# Mutating an antibody Fv against acetone carboxylase

Target sequence (acetone carboxylase, possibly a single domain): MTAPVCSRAGCRDAATWLVRWRNPRIHSADRRKVWSACDAHVGYLRDYLAARDFPVEVVAYESGVAS

Starting antibody Fv: VH: QVQLVQSGAEVKKPGSSVKVSCKASGGSGRDLSIGWVRQAPGQGLEWVGSVSPYSGTTNYARKFQGRVTITADKSSNIAYMELTSLRFEDTAVYYCARQHNSFPGIVKNDYDDFMDVWGQGTTVTVSS VL: QSALTQPPSASGSPGQSVTISCTGTYNNIGGGASVSWYQQHAGKVPKLMIFEDDERPSGVPDRFSGSKSGNTASLTVSGLQAEDEADYYCSSYDISTRSLVFGGGTKLTVL

The predicted pose of the binder on its target:
């Protein structure tokens, strides 16, 4: 698989991060939604979700077999 | 737990306007994106549009663009849908609903929108 | 004309399973948009039964399940009960119209 494109609206850069999150008011504890992010946008997307009190975790995207 | 209560039934003449309100209670107004769906008698559900509380961004179904205005007042937790230049085919029950996973202007849409809490509906009858 | 195609009716006997299909295009379900399903009893407001293809909201019995493959989503009602008699609508986002769209609805009859 090719690297995902950054999820930020209007961005076409390759993602270097995964932003894993859920909405605890509707999702079970095991549900994880994933946005992808470039270096320029990872902080913005994480902060957006955190401002809503959504659990969020940022991990590095690793291209390769493990991805 | 969120509840949505809508304004009462309206009888309107062709060419006039209607404004339906939708008051949310029991939840955070900050997270309350509201979508509007209508249902003509004996017909299915039809999405009209929505408003995002964070950006103020509205999204209207193409068929209603130019005739619909959807707004939200965060301080009172009331959303409004105004439909102008009413026609006989606008006769329907109009529902508001809490719309989730709508992030316009923030991310490219992952297209996970759904509506979990629905108001009781407002019947709008267009009659001469 | 609905952007999502559902059969107009479906039926089953109590205890059986019924599956309702919802077929879209590349601009909606086939493009990866998730599907939600709504139940509407006669004269009542719609109720969310399935979201994000296969998730159930709290309070919806596990005999309701959803799936999606290609352009087609499915709602399966197992252990059919009389109270399941209702209209069922699928919904998905459509990128060509930039709006949510609904299927035409399926009237489920319990025999």
């Amino acid at each position: 698989m090719t690297a995902p494109v950054c999820s930020r609206a209007g961005c076409r850069d390759a993602a270097t991060w995964l932003v894993r999150w859920r909405n605890p008011r509707i999702h079970s504890a095991d549900r994880r939604k994933v946005w992808s992010a470039c270096d320029a946008h990872v902080g913005y997307l994480r902060d957006y979700l955190a401002a809503r009190d959504f659990p969020v975790e940022v991990v590095a995207y690793e291209s390769g077999v493990a991805s | 737990q969120v509840q949505l209560v809508q304004s009462g039934a309206e009888v309107k003449k062709p060419g006039s306007s209607v404004k339906v309100s939708c008051k949310a209670s029991g939840g955070s107004g900050r997270d309350l994106s509201i979508g509007w769906v209508r249902q003509a008698p004996g017909q299915g559900l039809e999405w009209v549009g929505s408003v995002s509380p964070y950006s103020g961004t509205t999204n209207y179904a193409r068929k209603f663009q130019g005739r619909v205005t959807i707004t939200a007042d965060k301080s009172s937790n009331i959303a409004y849908m105004e439909l102008t230049s009413l026609r006989f085919e606008d006769t329907a029950v109009y529902y508001c609903a809490r719309q989730h996973n709508s992030f316009p202007g923030i991310v490219k849409n992952d297209y996970d929108d759904f509506m979990d809490v629905w108001g009781q509906g407002t019947t709008v009858t267009v009659s001469s | 004309q609905s952007a999502l195609t559902q059969p107009p009716s479906a039926s089953g006997s109590p205890g059986q399973s019924v599956t309702i299909s919802c077929t879209g295009t590349y601009n909606n379900i086939g493009g990866g948009a998730s599907v939600s399903w709504y139940q509407q009893h006669a004269g009542k407001v719609p109720k969310l039964m399935i979201f994000e293809d296969d998730e159930r909201p709290s309070g919806v019995p596990d005999r309701f399940s959803g799936s999606k493959s290609g352009n087609t989503a499915s709602l399966t009602v197992s252990g059919l009960q009389a109270e399941d008699e209702a209209d069922y609508y699928c919904s998905s986002y459509d990128i060509s119209t930039r709006s949510l769209v609904f299927g035409g609805g399926t009237k489920l009859t319990v025999l």

The site includes a loop from target V5 to R12, strand residues W21, K33 and W35, a helix bearing Y44, L45, Y48 and R52, and a loop bearing I26, H27, S28 and R31. Numbering is sequential along each chain, not an antibody scheme.

All structures and outcomes here are computed, not measured. Each mutant is compared with the baseline, the best design so far, and its mutations carry forward only if it does better.

## Heavy-chain K108Y and D116K

In which direction do K108Y and D116K push predicted binding? Sharply downward.

In CDR-H3, K108 hydrogen-bonds to the backbone of target C6, S7 and C11, while D116 only grazes target I26. The mutant cannot be placed reliably. Tyrosine may fit the loop poorly, but the charge reversal could also be responsible.

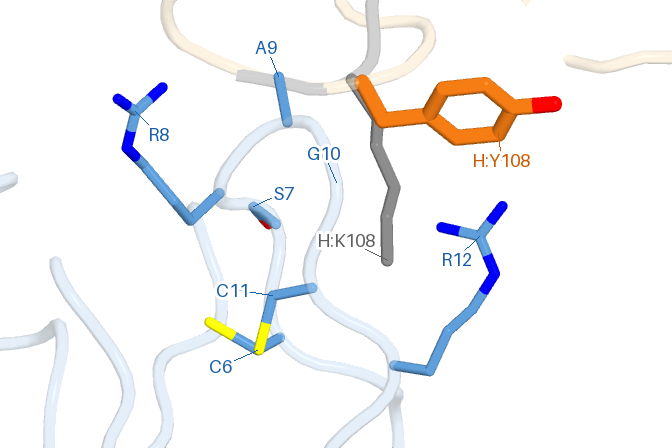
Heavy-chain K108Y beside target C6 to R12, with the old side chain gray, the new one orange and target residues blue. The close-ups each come from a single predicted structure, whose polar contacts are dashed; only those that persist from model to model count as bonds in the text.

## Heavy-chain K108T and D110W

With K108T and D110W, is the binder predicted to become less sticky? Yes, less sticky.

Threonine keeps the backbone pairing with target S7 and bonds to R8's backbone, but loses C6 and C11, probably for lack of reach. Tryptophan gives up D110's faint contact with target K33 and W35.

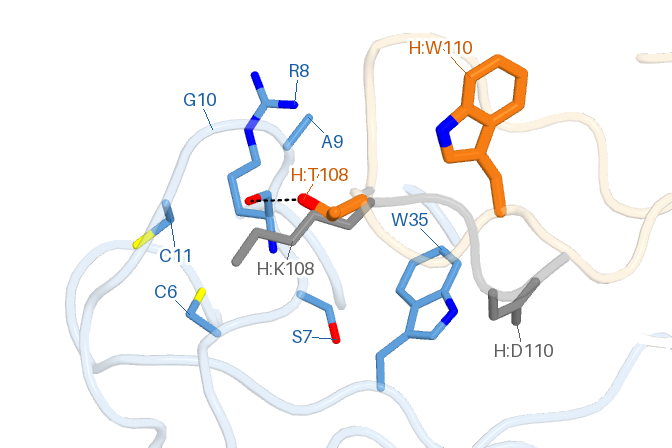
Heavy-chain K108T and D110W with target C6 to C11 and W35.

## Heavy-chain I106F and D116W

Do I106F and D116W hurt or help predicted binding? They hurt it badly.

I106 rests against target Y48 while its backbone bonds to target R8 and A9. The mutant has no dependable placement, perhaps because one of the new rings is too bulky.

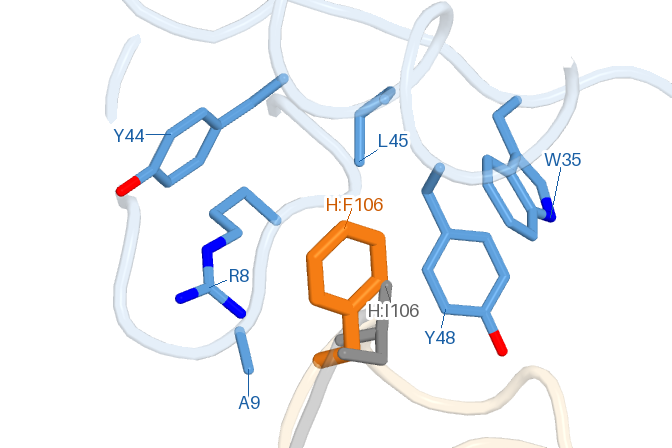
Heavy-chain I106F near target R8, A9, W35 and Y48.

## Heavy-chain R30F and light-chain Y93L

Which way do R30F and Y93L move predicted binding? Upward.

CDR-H1's R30 loses its hydrogen bond to the backbone of target A51, and neither new residue holds a steady contact. Heavy-chain R98 also nears the like-charged target R25. The contacts do not explain the gain, but this mutant becomes the baseline.

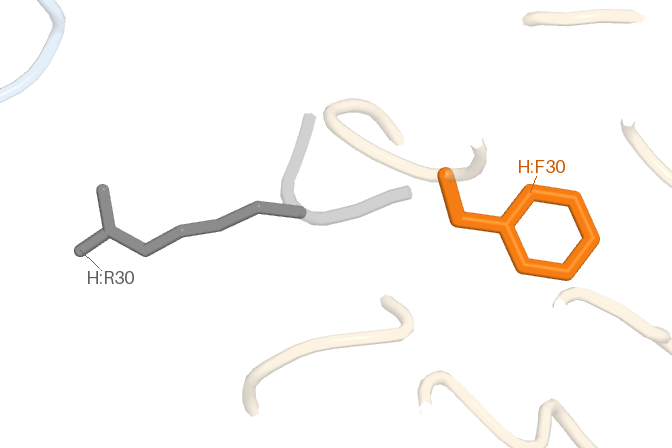
Heavy-chain R30F, with the old binder overlaid on the new pose and no target residue near enough to draw.

## Heavy-chain I106K and light-chain P57F

Do I106K and P57F leave the binder less sticky in the model? Yes, far less.

I106 lies against target Y44 and Y48, whereas CDR-L2's P57 merely brushes target I26. The modelled complex becomes unreliable, plausibly because a charged lysine suits that aromatic surface poorly.

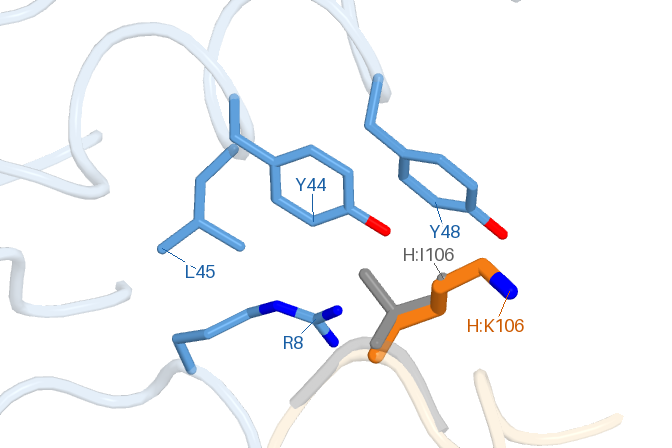
Heavy-chain I106K with target R8, Y44, L45 and Y48.

## Heavy-chain F103S and K108H

Are F103S and K108H predicted to hurt or help binding? They help.

Serine trades phenylalanine's contacts with target W21, W35 and Y48 for a hydrogen bond to Y48. Histidine keeps lysine's hydrogen bonds and adds contact with target A9. Nearby, heavy-chain N109 now bonds to target S7, and heavy-chain D110 forms a salt bridge with target K33. The loop seems better seated, though neither mutation can take sole credit. Both join the baseline.

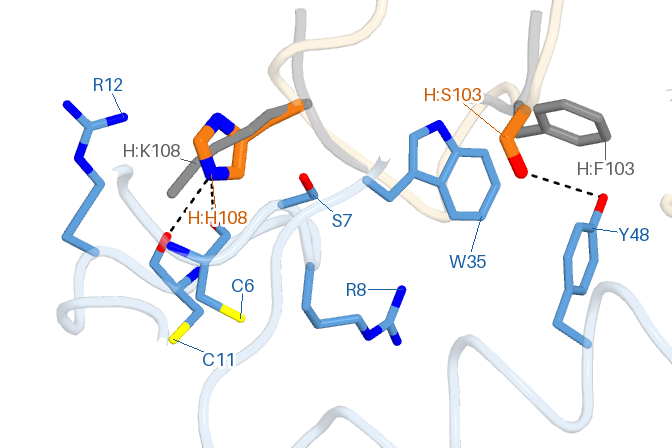
Heavy-chain K108H and F103S with target C6, S7, C11, W35 and Y48.

## Heavy-chain Y54F and N109D

Where do Y54F and N109D send predicted binding? Downward.

In CDR-H2, phenylalanine sits closer to target R52 than tyrosine does. Aspartate, however, loses N109's hold on target S7, and the bridge from heavy-chain D110 to target K33 disappears. Asparagine's amide can donate a hydrogen bond where a carboxylate cannot, which may matter here.

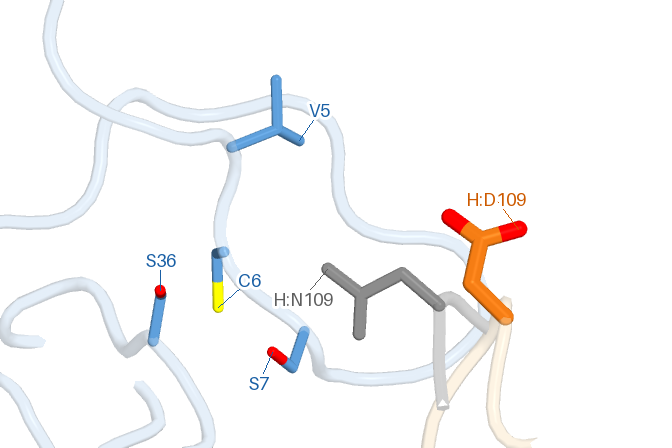
Heavy-chain N109D with target V5, C6, S7 and S36.

## Heavy-chain H108K and N109Y

With H108K and N109Y, does predicted stickiness fall? Yes, steeply.

Lysine preserves the bonds to the target backbone but loses contact with target A9. Tyrosine abandons target S7, suggesting that a large ring cannot replace the small amide.

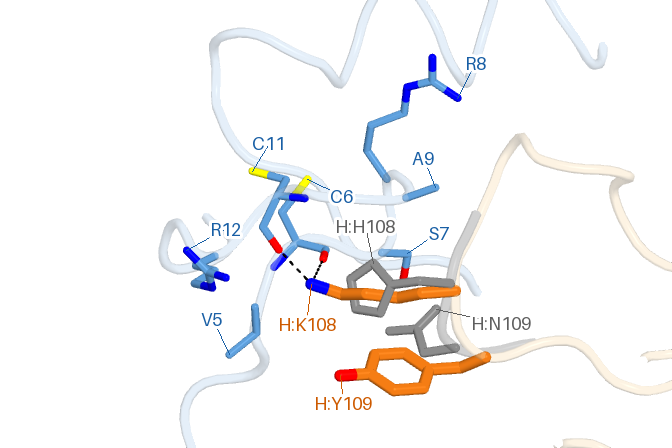
Heavy-chain H108K and N109Y beside target V5 to A9, C11 and R12.

## Heavy-chain L32G and D112E

Do L32G and D112E hurt or help modelled binding? They hurt it greatly.

Glycine loses a marginal contact with target N23. Glutamate still bridges to target K33, but the binder shifts, separating heavy-chain H108 from target C11 and heavy-chain N109 from target S7. Either the longer acid or a looser CDR-H1 could be the cause.

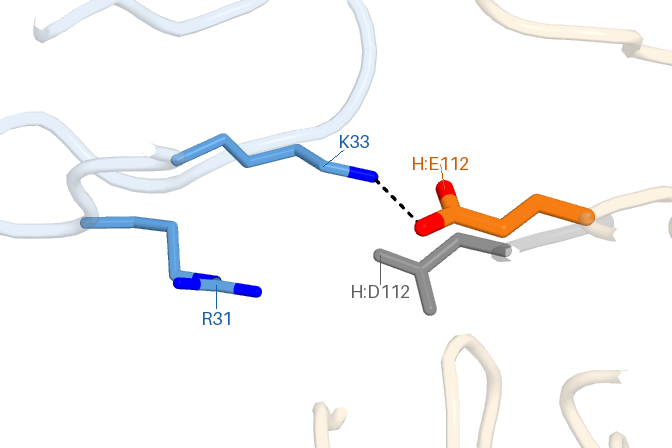
Heavy-chain D112E with target R31 and K33.

## Heavy-chain H100W and I106D

In which direction do H100W and I106D push predicted binding? Far downward.

Tryptophan meets target I26 just as histidine does. Aspartate keeps the backbone pairing with target A9 but loses R8 and Y48, and new light-chain contacts with target R31 evidently do not compensate. Position 106 appears to favor an aliphatic side chain.

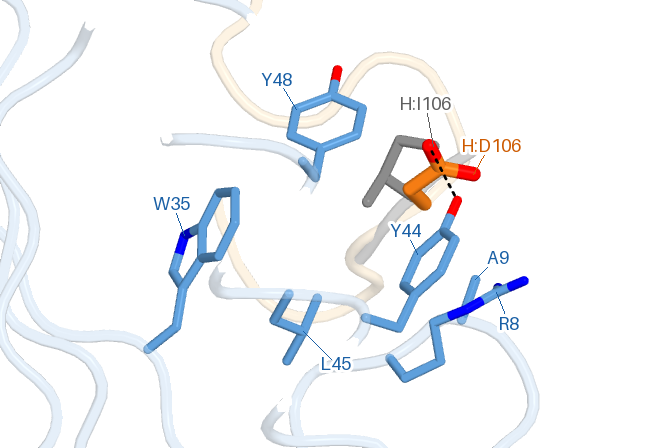
Heavy-chain I106D near target R8, A9, W35 and Y48.

## Heavy-chain N109D and light-chain E52Q

Is the N109D and E52Q mutant expected to be less sticky? Yes, much less.

N109 bonds to target S7, while CDR-L2's E52 bonds to target H27 and forms a salt bridge with R31, which neutral glutamine cannot do. No trustworthy pose emerges, possibly because separate anchors weaken together.

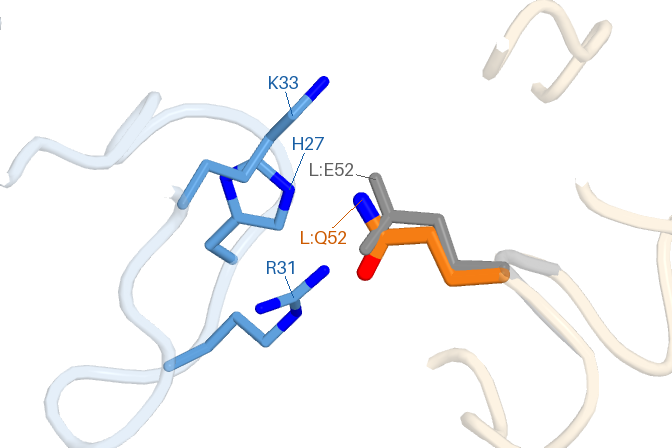
Light-chain E52Q with target H27, R31 and K33, the mutant overlaid on the earlier design's pose.

## Heavy-chain H100Y and H108K

Do H100Y and H108K hurt or help predicted binding? They hurt.

Tyrosine keeps target I26 and adds N23. Lysine again loses target A9, while heavy-chain N109 and D110 release target S7 and K33. These contacts first appear alongside H108, hinting that histidine supports its neighbors.

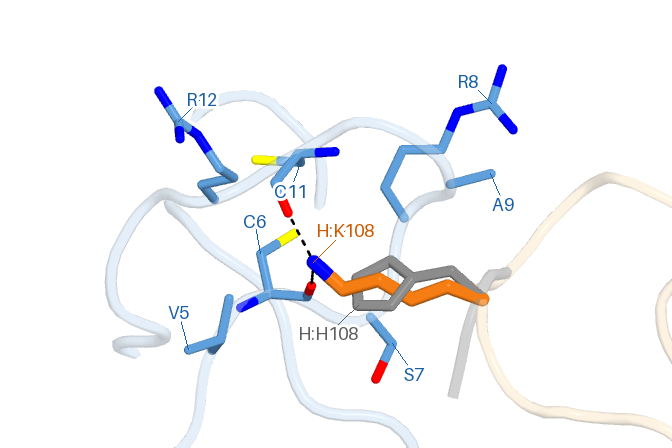
Heavy-chain H108K beside target V5 to A9, C11 and R12.

## Heavy-chain S28D and S102R

Which way do S28D and S102R move predicted binding? Steeply downward.

Both serines touch the target only lightly. Aspartate gains a salt bridge with target R25, and arginine leans on target W21. Yet heavy-chain H108 loses target C11 and heavy-chain N109 loses target S7, so the new contacts seem to cost more valuable ones.

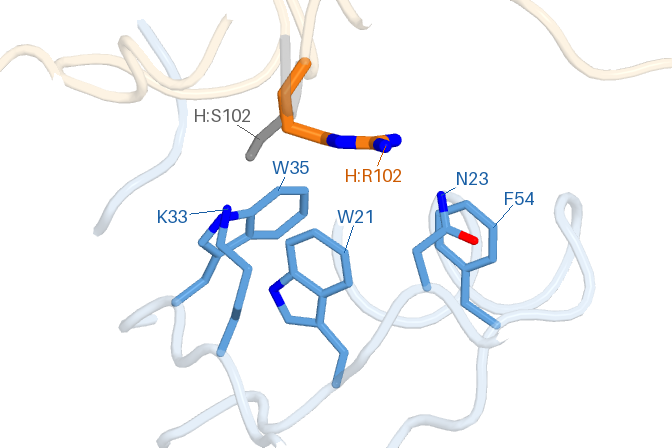
Heavy-chain S102R with target W21, N23, K33, W35 and F54.

## Heavy-chain S102V and V107M

With S102V and V107M, is the binder predicted to lose stickiness? Yes, a great deal.

The new valine nestles against target W21, W35 and F54. Methionine, though, leaves V107's seat against target S7 and W35 and only skims R8. Neighboring bonds to target R8 and C11 break, suggesting that the longer side chain displaces the loop.

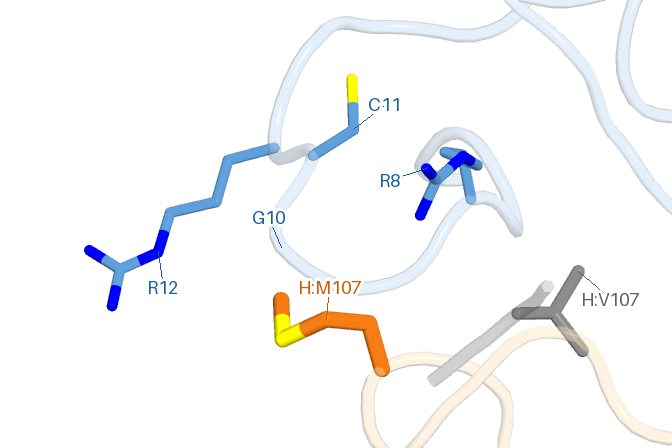
Heavy-chain V107M with target R8, G10, C11 and R12, the old binder overlaid on the new pose.

## Heavy-chain F30D and M115V

Do F30D and M115V hurt or help predicted binding? They help.

Neither position contacts the target steadily, before or after. Elsewhere, light-chain E55 gains hydrogen bonds to target S28, while heavy-chain D31 loses a salt bridge with target R25. Any effect is presumably indirect, and both mutations are kept.

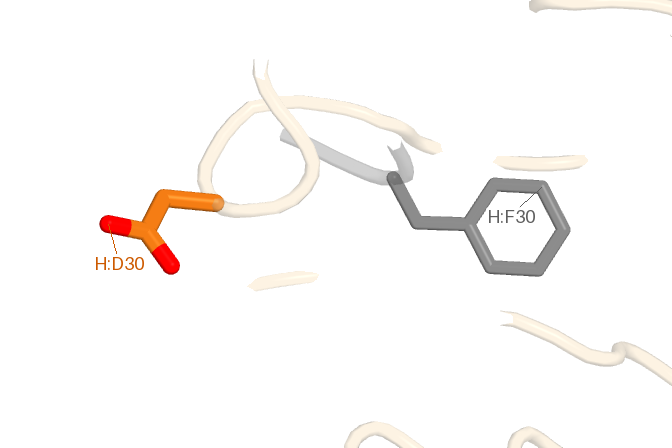
Heavy-chain F30D, with the old binder overlaid on the new pose and no target residue near enough to draw.

## The resulting design

The best design overall carries heavy-chain R30D, F103S, K108H and M115V with light-chain Y93L. Its interface is confidently modelled, and it is predicted to bind far better than the start.

Final sequence: VH: QVQLVQSGAEVKKPGSSVKVSCKASGGSGDDLSIGWVRQAPGQGLEWVGSVSPYSGTTNYARKFQGRVTITADKSSNIAYMELTSLRFEDTAVYYCARQHNSSPGIVHNDYDDFVDVWGQGTTVTVSS VL: QSALTQPPSASGSPGQSVTISCTGTYNNIGGGASVSWYQQHAGKVPKLMIFEDDERPSGVPDRFSGSKSGNTASLTVSGLQAEDEADYYCSSLDISTRSLVFGGGTKLTVL

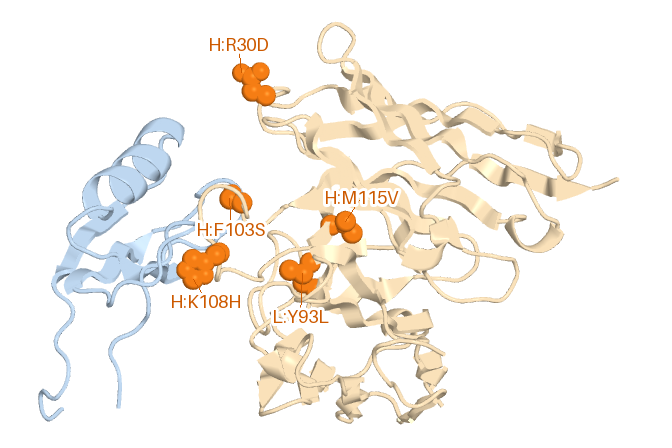
The final complex, with the target pale blue, the binder pale orange and the changed side chains as orange spheres.

## What this target wants

The predictions favor a CDR-H3 fitted closely to the target loop from C6 to C11. Heavy-chain G105 and I106 supply backbone hydrogen bonds, and the aliphatic I106 and V107 cover target W35 and Y48. Histidine at heavy-chain 108 bonds to the loop's backbone, and a small neutral amide at 109 holds target S7.

Around that core, they favor acids facing the target's basic residues: heavy-chain D110 and D112 at K33, heavy-chain D31 at R52, and light-chain E52 and E55 near R31. Rings at heavy-chain 100 and 114 and light-chain 51 cover target I26.

They disfavor charge or aromatic bulk at heavy-chain 106, a longer side chain at 107, replacing N109, neutralizing light-chain E52, and adding contacts at the expense of the loop's hydrogen bonds. Because every mutation is tested in a pair, these single-position preferences remain inferences.